# Paired substitutions in a nanobody facing a bacterial CYTH domain-containing protein

The target was a CYTH domain-containing protein from Bacteria, and the binder was a nanobody; residues are numbered sequentially along each chain.

Target sequence: MEIERKFRVRGSPWRDMGRGVALCQGYLGATGSATVRVRIGGEKAWLTVKGPTTGIARAEFEYAIPRADGDALLELCGDRIVEKTRYVWREAESRFEIDVFEGRNAGLVVAEIELQHPEQNFVHPEWLGEEVSHEARYRNSELSVRPYSEWSSESLPGSPGDSSSLA

Starting nanobody sequence: EVQLVESGGGLVQAGGSLRLSCAASGSIFRRIVMRWYRQAPGKQRELVASIIGRSFIDYVDSVKGRFTISRDNAENTLYLQMNSLKPEDTAVYYCWDFLLGGEAGSYWGQGTQVTVSS

Structure prediction before any mutation:
Amino acid sequence: MEIERKFRVRGSPWRDMGRGVALCQGYLGATGSATVRVRIGGEKAWLTVKGPTTGIARAEFEYAIPRADGDALLELCGDRIVEKTRYVWREAESRFEIDVFEGRNAGLVVAEIELQHPEQNFVHPEWLGEEVSHEARYRNSELSVRPYSEWSSESLPGSPGDSSSLA
Amino acid sequence: EVQLVESGGGLVQAGGSLRLSCAASGSIFRRIVMRWYRQAPGKQRELVASIIGRSFIDYVDSVKGRFTISRDNAENTLYLQMNSLKPEDTAVYYCWDFLLGGEAGSYWGQGTQVTVSS
């Protein structure tokens, strides 16, 4: 069972968090109530099956697979992919993953925290913005189909507002 | 160090053709996700074409049937063949790789200017 909360990010805090990890993940499809995802990061690959979301929780089954299989599966996903660089921030018992999206999702930054239970307290750093946990469009599977670049004009200019973040 | 270098841009009359190249150098391997983008003056950079792996190819609607993306694995080169060019195609064209091996991450070329005169 995966329990997580998602937030927009204010400013550029990841610039102080060391080197991020490049991740690419693709969606092989959805069958009934499950989504199937492949992810590549570093020299590793994973196949993940996720159930439907209930509140902020969903079933998750993740399996390490050979990197070569991950590469081939990613190609089968076609354009249903998400590229991002993931940074980790920690304070006390709170661990956030900050995803800086790239490619068709460039300009979007989302912070995630995985919880042991739904009511768990955690540190709220000053860069933590609006909670978006219940907005389906922020799910990676949704971004693979309707990327951030296709949202609205105010999202694109406001988000990087600065086209220099793409240069 | 990984570098991407575009070439093949220039000035061309409407209805003409250009072939852009994007040569990759450095510790390049596991090239799976590659795209061409363009940026016209005063506009946001926009996707033009994508190639994922060897065979998945997609285009923005405005260039379908006119542009062809391809790759040469032996030369680590990405191509964009642009036919039936229109003044609206005038832009700086960029190649982009999201490398998943070696020095993994997002890489942009410096761009090549394409100018289509009416």
């Amino acid at each position: 069972m995966e329990i997580e909360r998602k937030f927009r990010v204010r400013g550029s805090p990841w610039r102080d968090m060391g080197r991020g990890v490049a991740l690419c993940q693709g969606y092989l499809g959805a069958t009934g109530s499950a989504t199937v995802r492949v992810r590549i990061g570093g020299e590793k690959a994973w196949l993940t099956v996720k159930g439907p979301t209930t509140g902020i929780a969903r079933a998750e089954f993740e399996y390490a697979i050979p990197r070569a299989d991950g590469d081939a599966l990613l190609e089968l996903c076609g354009d249903r992919i998400v590229e991002k660089t993931r940074y980790v921030w920690r304070e006390a018992e709170s661990r956030f993953e900050i995803d800086v999206f790239e490619g068709r999702n460039a300009g979007l930054v989302v912070a995630e925290i995985e919880l042991q239970h739904p009511e768990q307290n955690f540190v709220h750093p000053e860069w933590l913005g609006e909670e978006v946990s219940h907005e389906a469009r922020y799910r990676n599977s949704e971004l693979s189909v309707r990327p951030y670049s296709e949202w609205s004009s105010e999202s694109l200019p406001g988000s990087p507002g600065d086209s220099s973040s793409l240069a | 160090e990984v570098q991407l270098v575009e070439s093949g841009g220039g000035l061309v009359q409407a209805g003409g053709s250009l072939r852009l190249s994007c040569a990759a150098s450095g510790s390049i391997f596991r090239r799976i996700v590659m795209r061409w983008y363009r940026q016209a003056p005063g506009k946001q950079r926009e996707l033009v074409a994508s190639i994922i792996g060897r065979s998945f190819i997609d285009y923005v609607d405005s260039v379908k049937g006119r542009f062809t993306i391809s790759r040469d694995n032996a030369e680590n080169t990405l191509y964009l063949q642009m036919n039936s060019l229109k003044p609206e195609d005038t832009a700086v064209y960029y190649c982009w790789d999201f490398l998943l091996g070696g020095e993994a991450g997002s890489y942009w070329g410096q761009g090549t200017q394409v100018t289509v005169s009416s």

Structures and outcomes alike were computed, with the effect of each sequence change inferred from a structure prediction model rather than measured.

## 1. F56D and W96H

If the binder took on F56D (CDR2) and W96H (CDR3), its engagement with the target would likely be severely impaired relative to the starting design, which remained the current lead. F56 had rested against the target's G78 and D79, and W96 against its E83 and G103. D56 hydrogen-bonded to the backbone of D79 but also set one acid beside another, while H96 made only slight contact with E102. The nanobody shifted on the target, and binder R30 lost its salt bridge with D71. Repulsion between D56 and D79 may have contributed.

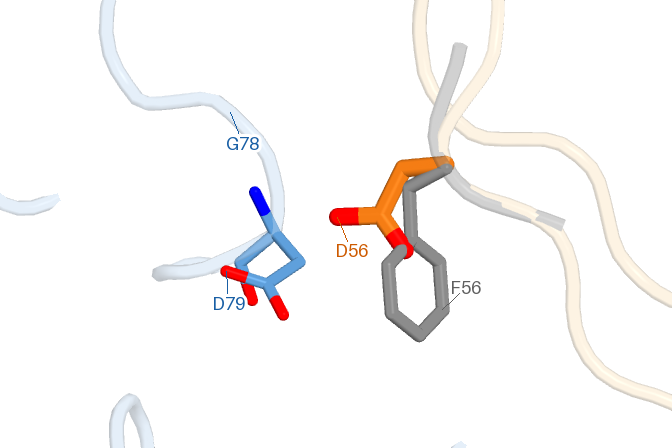
F56D, with the old side chain in gray, the new one in orange and target residues G78 and D79 in blue, the old binder being laid onto the new pose. Each close-up shows one of several predicted models, with close polar atoms joined by dashes; the discussion ignores those that don't recur across predictions.

## 2. V33L and G105A

Once V33L (CDR1) and G105A (CDR3) were made, the predicted interaction was strongly undermined, and the current lead was kept. V33 had lain against the target's I81 and E83; L33 kept only E83. Residue 105 brushed A22 before and after. The binding position shifted, costing W96 its contacts with E83 and G103, although binder D58 gained a salt bridge with R104. The larger leucine may have fitted less well beside I81, but G105A was not tested separately.

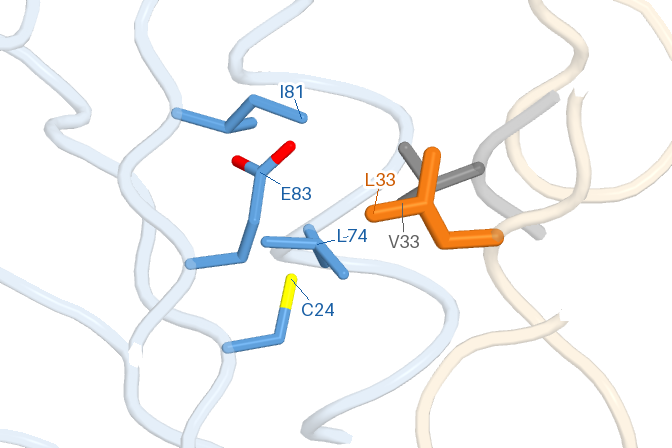
V33L, shown with target residues C24, L74, I81 and E83.

## 3. R54E and L100V

When R54E (CDR2) and L100V (CDR3) were modeled, the complex was stabilized, and this mutant became the current lead. The backbone of residue 54 hydrogen-bonded to the target's E75 with either side chain. L100 had rested on C24 and I40; V100 rested on I40 and G41 and kept its backbone hydrogen bond to R67. These small changes do not explain the predicted gain, nor do they show which substitution produced it.

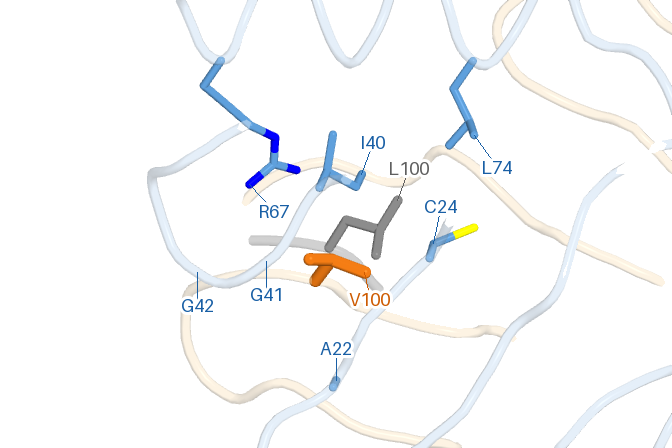
L100V, shown with target residues A22, C24, I40, G41, G42, R67 and L74.

## 4. F56Y and E103G

For predicted binding to the target, F56Y (CDR2) together with E103G (CDR3) was harmful, and the current lead was retained. Y56 covered the target's G78 and D79 just as F56 had. E103 had no steady target contact, and G103 only grazed A22. Binder V33 lost its contact with E83. The ring at position 56 was still in place, so the contacts offer no clear reason for the decline.

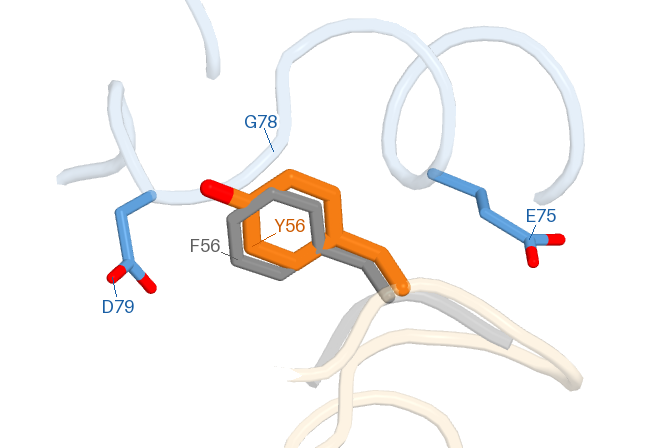
F56Y, shown with target residues E75, G78 and D79.

## 5. L99Y and S106N

If the binder took on L99Y and S106N, both in CDR3, its engagement with the target would likely be impaired, so the current lead stood. Residue 99 touched the target's A22 only lightly in either form. S106 had lain against E102, and N106 kept that contact and added a hydrogen bond. Elsewhere, V33 lost E83, while R35 and the framework residue L47 both lost R104. Those losses may have outweighed the new bond.

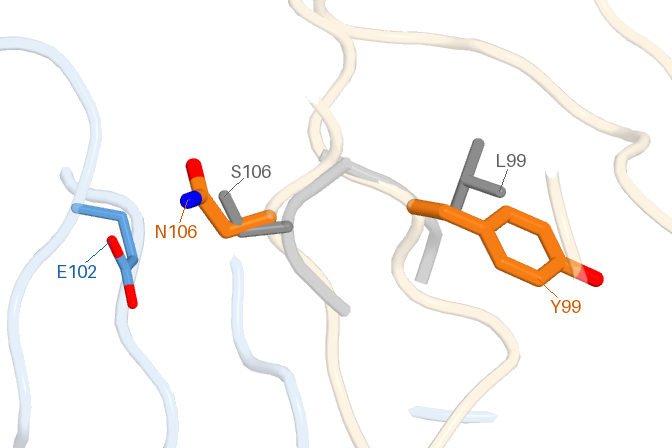
S106N and L99Y, shown with target residue E102.

## 6. F56Y and D58S

Once F56Y and D58S, both in CDR2, were made, the predicted interaction was strengthened, and the mutant became the current lead. Y56 kept the contacts of F56 with the target's G78 and D79, and added a hydrogen bond to D79 and a backbone hydrogen bond to E75. D58 had placed its negative charge near that of D79; S58 hydrogen-bonded to D79 instead. Relief of this repulsion is a plausible contributor, though the pair was not separated. V33 again lost E83, as in mutant 4, so that loss alone need not be costly.

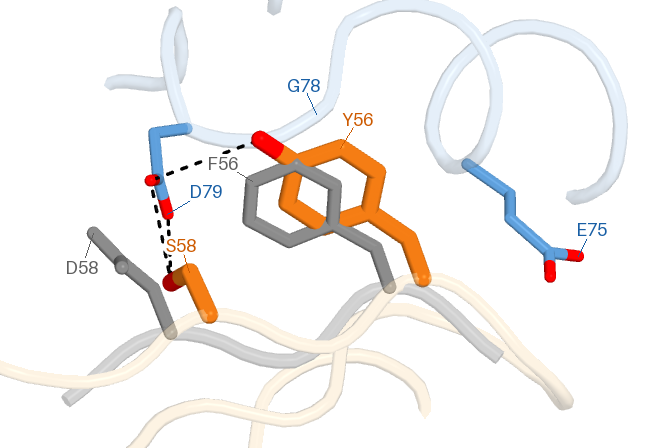
F56Y and D58S, shown with target residues E75, G78 and D79.

## 7. G53A and G102P

When G53A (CDR2) and G102P (CDR3) were modeled, the complex was destabilized, and the current lead was unchanged. G53 had only brushed the target's E75, whereas A53 rested on L74 and E75. Residue 102 had no steady target contact in either form. Binder I32 exchanged D71 for C24, Y56 lost its hydrogen bond to D79, and the V100 backbone lost its bond to R67. Proline stiffens a backbone, which may have disturbed CDR3, but the contacts do not settle the cause.

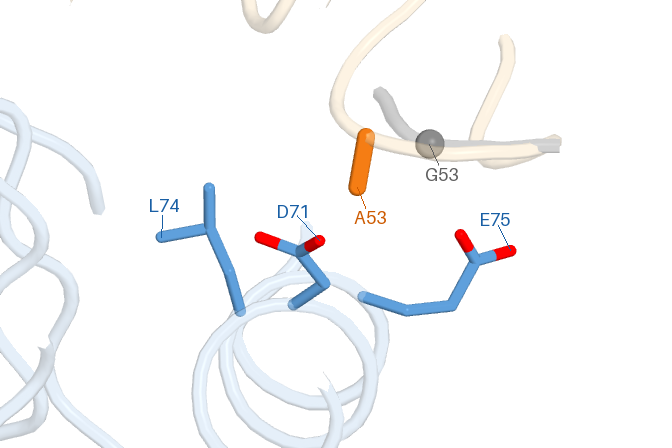
G53A, shown with target residues D71, L74 and E75.

## 8. R30D and M34K

For predicted binding to the target, R30D and M34K, both in CDR1, were inconsequential, and the current lead was kept. R30 had formed a salt bridge with the target's D71 while lying close to the like-charged R67. D30 formed a salt bridge with R67 instead. Residue 34 had no steady target contact before or after. The V100 backbone exchanged its bond to R67 for one with the backbone of G42. One charge pair probably compensated for the other.

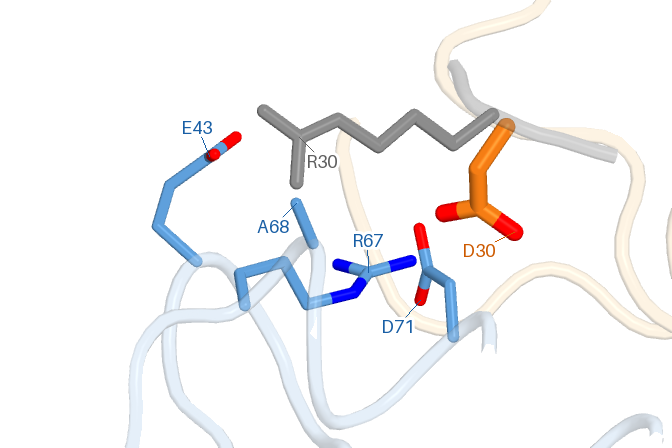
R30D, shown with target residues E43, R67, A68 and D71.

## 9. G53R and S106H

If the binder took on G53R (CDR2) and S106H (CDR3), its engagement with the target would likely be impaired, leaving the current lead in place. R53 rested on the target's D71, A72 and E75 and formed a salt bridge with E75, where G53 had made only slight contact. H106 gained a hydrogen bond to E102 and lay against it. Both substitutions therefore added contacts, and nothing in them explains the predicted loss.

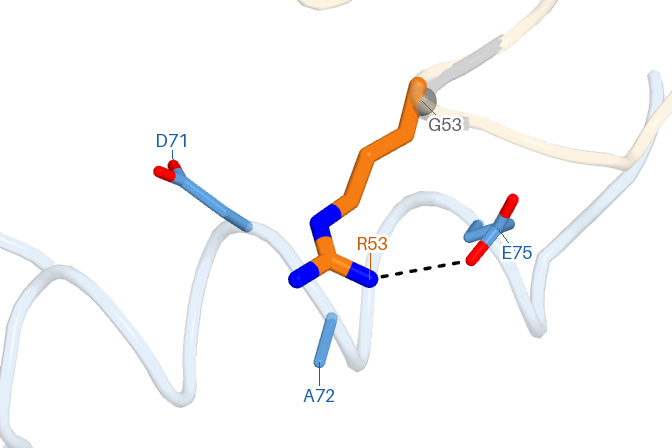
G53R, shown with target residues D71, A72 and E75.

## 10. F29P and I52P

Once F29P (CDR1) and I52P (CDR2) were made, the predicted interaction was strongly undermined, and the current lead was retained. F29 had rested on the target's E43, and P29 had no steady contact. P52 still touched I81, as I52 had. Around them, I32 lost D71 and L74, and S55 lost its side-chain hydrogen bond to E75. The loss of the hydrophobic I32 contacts probably contributed.

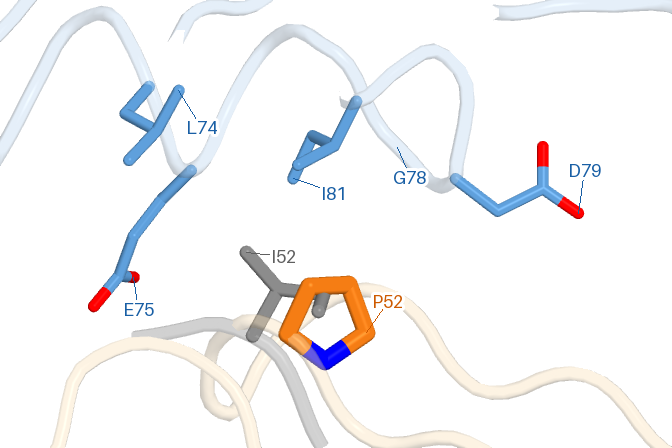
I52P, shown with target residues L74, E75, G78, D79 and I81.

## 11. R35L and G102D

When R35L (CDR1) and G102D (CDR3) were modeled, the complex was severely destabilized, so the current lead stood. R35 had formed a salt bridge with the target's E83, despite lying near the like-charged R104. L35 made only glancing contact with L28 and L76, in a different binding position altogether. Residue 102 had no steady contact in either form. Uncharged leucine could not replace the salt bridge, which probably mattered.

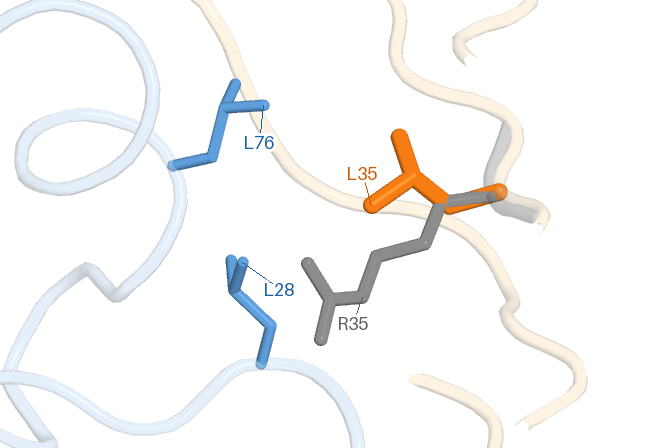
R35L, shown with target residues L28 and L76, the old binder being laid onto the new pose.

## 12. I32R and I52Y

For predicted binding to the target, I32R (CDR1) with I52Y (CDR2) was severely harmful, and the current lead was unchanged. I32 had rested on the target's D71 and L74, whereas R32 had no steady contact. Y52 kept I81 and reached G78 and D79 as well. W96 gained E102, but F98 lost C24. A charged side chain probably suited the place of I32 poorly, and the wider reach of Y52 did not compensate.

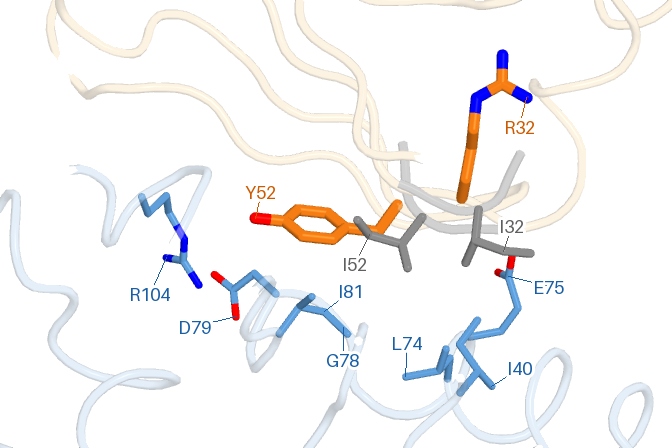
I52Y and I32R, shown with target residues I40, L74, E75, G78, D79, I81 and R104.

## 13. R30D and Y56F

If the binder took on R30D (CDR1) and Y56F (CDR2), its engagement with the target would likely be preserved, and the current lead was kept. D30 again exchanged the salt bridge with the target's D71 for one with R67. F56 lost the hydrogen bond to D79 but kept its backbone bond to E75 and its contacts with G78 and D79. I32 lost L74. The aromatic ring at position 56 thus probably mattered more than the hydroxyl.

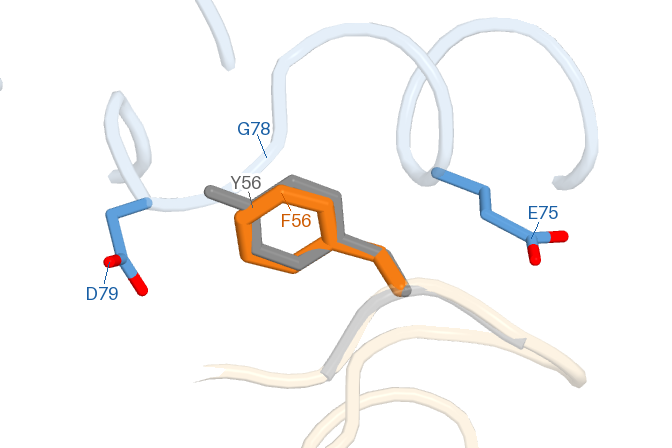
Y56F, shown with target residues E75, G78 and D79.

## 14. I52H and Y56K

Once I52H and Y56K, both in CDR2, were made, the predicted interaction was strongly undermined, and the current lead was retained. H52 hydrogen-bonded to the backbone of the target's L74 and G78 while still touching I81. K56 rested on E75 and G78 but lost D79 and both hydrogen bonds of Y56. I32 also lost D71. The missing aromatic ring at position 56 probably contributed.

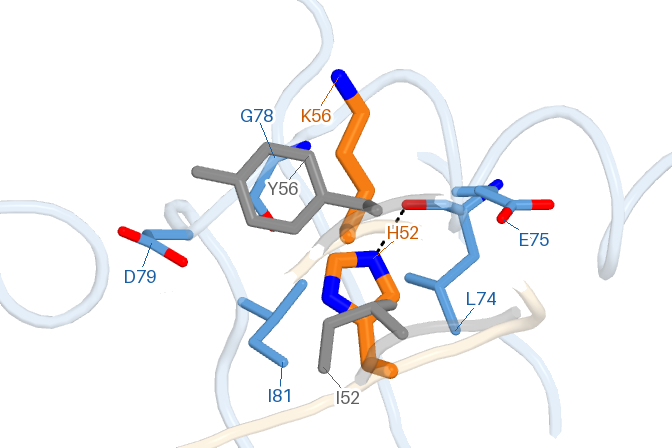
I52H and Y56K, shown with target residues L74, E75, G78, D79 and I81.

## 15. G53M and W96L

When G53M (CDR2) and W96L (CDR3) were modeled, the complex was severely destabilized, so the current lead stood. M53 rested on the target's L74 and E75, but L96 lost the contacts of W96 with E83 and G103. The nanobody shifted, and V33 lost I81. Leucine is smaller than tryptophan and lacks its aromatic surface, which may explain the lost contacts at position 96.

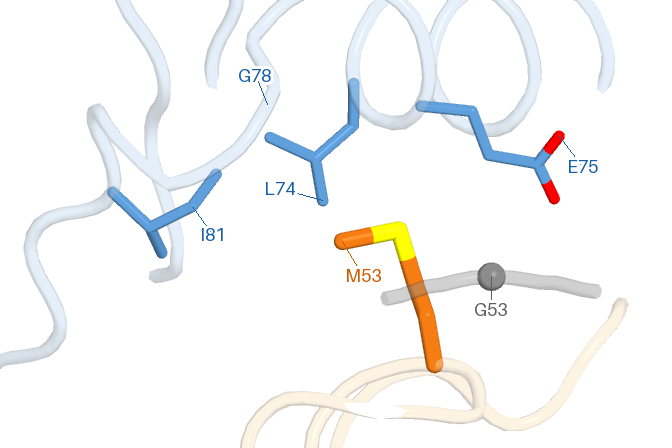
G53M, shown with target residues L74, E75, G78 and I81.

## 16. I32N and R35W

For predicted binding to the target, I32N and R35W, both in CDR1, were severely harmful, and the current lead was unchanged. I32 had rested on the target's D71 and L74, and R35 had paired with E83. The model reached no reliable arrangement for the mutant, so its new contacts cannot be read. Neither the polar N32 nor the uncharged W35 kept the chemistry of the residue it replaced, a likely factor.

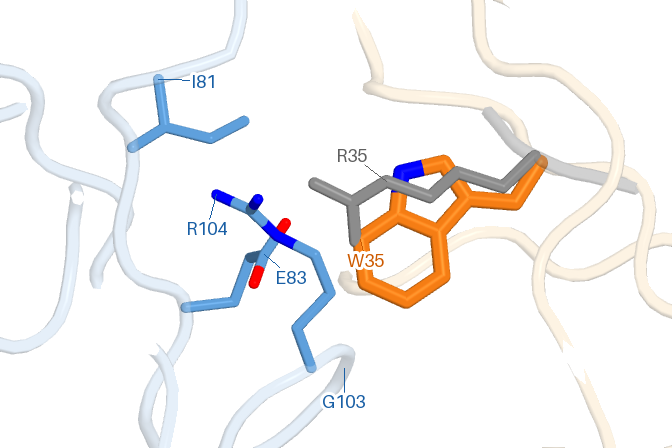
R35W, shown with target residues I81, E83, G103 and R104, the variant being laid onto the earlier design's pose.

## 17. Y56F and S106N

If the binder took on Y56F (CDR2) and S106N (CDR3), its engagement with the target would likely be preserved, and the current lead was kept. F56 again lost only the hydrogen bond to the target's D79, keeping E75 and G78. N106 hydrogen-bonded to E102 and lay against it, where S106 had made slight contact. The retained ring probably accounts for the tolerance at position 56.

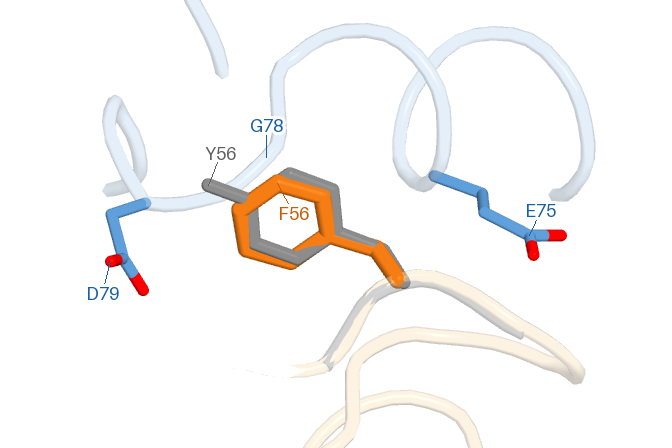
Y56F, shown with target residues E75, G78 and D79.

## 18. F29R and Y56T

Once F29R (CDR1) and Y56T (CDR2) were made, the predicted interaction was undermined, and the current lead was retained. R29 lost the contact of F29 with the target's E43. T56 hydrogen-bonded through its side chain to the backbone of E75 and touched G78, but no longer reached D79. V33 lost I81. Threonine is small and has no ring, which probably weakened this part of the interface.

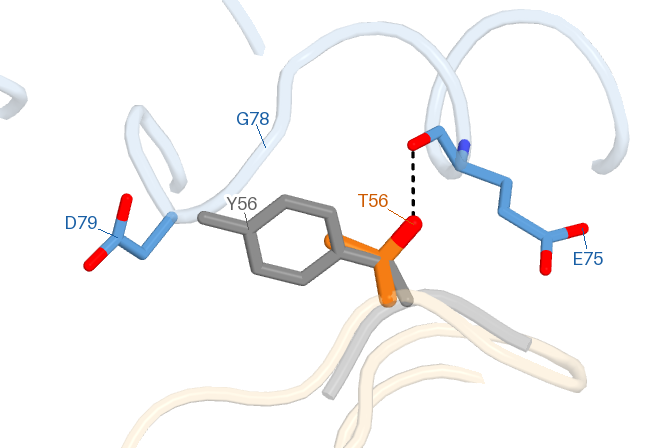
Y56T, shown with target residues E75, G78 and D79.

## Final design

The overall best was mutant 6, which carried R54E, F56Y, D58S and L100V and was predicted to bind better than the starting design.

Final nanobody sequence: EVQLVESGGGLVQAGGSLRLSCAASGSIFRRIVMRWYRQAPGKQRELVASIIGESYISYVDSVKGRFTISRDNAENTLYLQMNSLKPEDTAVYYCWDFLVGGEAGSYWGQGTQVTVSS

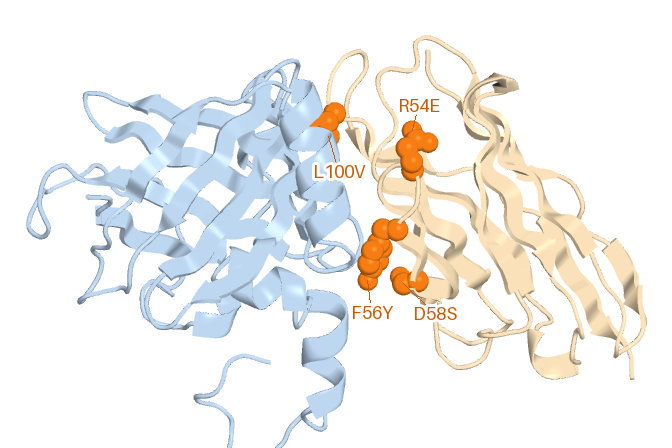
The whole final complex, with the target in pale blue, the binder in pale orange and the side chains that differ from the start as orange spheres.

## What this target wants from a binder

The predictions favor a hydrophobic core edged by matched charges and polar groups. Since every mutant carried two substitutions, these lessons remain provisional.

In CDR1, they favor arginine at position 35, facing the target's E83, and isoleucine at 32, beside D71 and L74. Pairs that replaced either were predicted to be much worse. Valine at 33 suits I81, and its one replacement, leucine, came with a large loss. Position 30 accepted either charge, because the target offers both D71 and R67.

In CDR2, an aromatic residue at 56 is favored over G78 and D79. Tyrosine and phenylalanine performed alike in the final background, whereas aspartate, lysine and threonine all appeared in weaker pairs. Serine at 58 avoids placing an acid beside D79. Isoleucine at 52 is best kept against I81, and glycine at 53 is best left alone, since added contacts there never brought a predicted gain.

In CDR3, tryptophan at 96 is favored beside E83 and G103. F98 spans A22, L23, C24, E83, K84 and E102, but was never varied. Valine at 100 belongs to the best design, although its own contribution is unresolved. Above all, the predictions advise against acids near D79, the loss of the positive charge facing E83, and judging a substitution by the number of contacts it adds.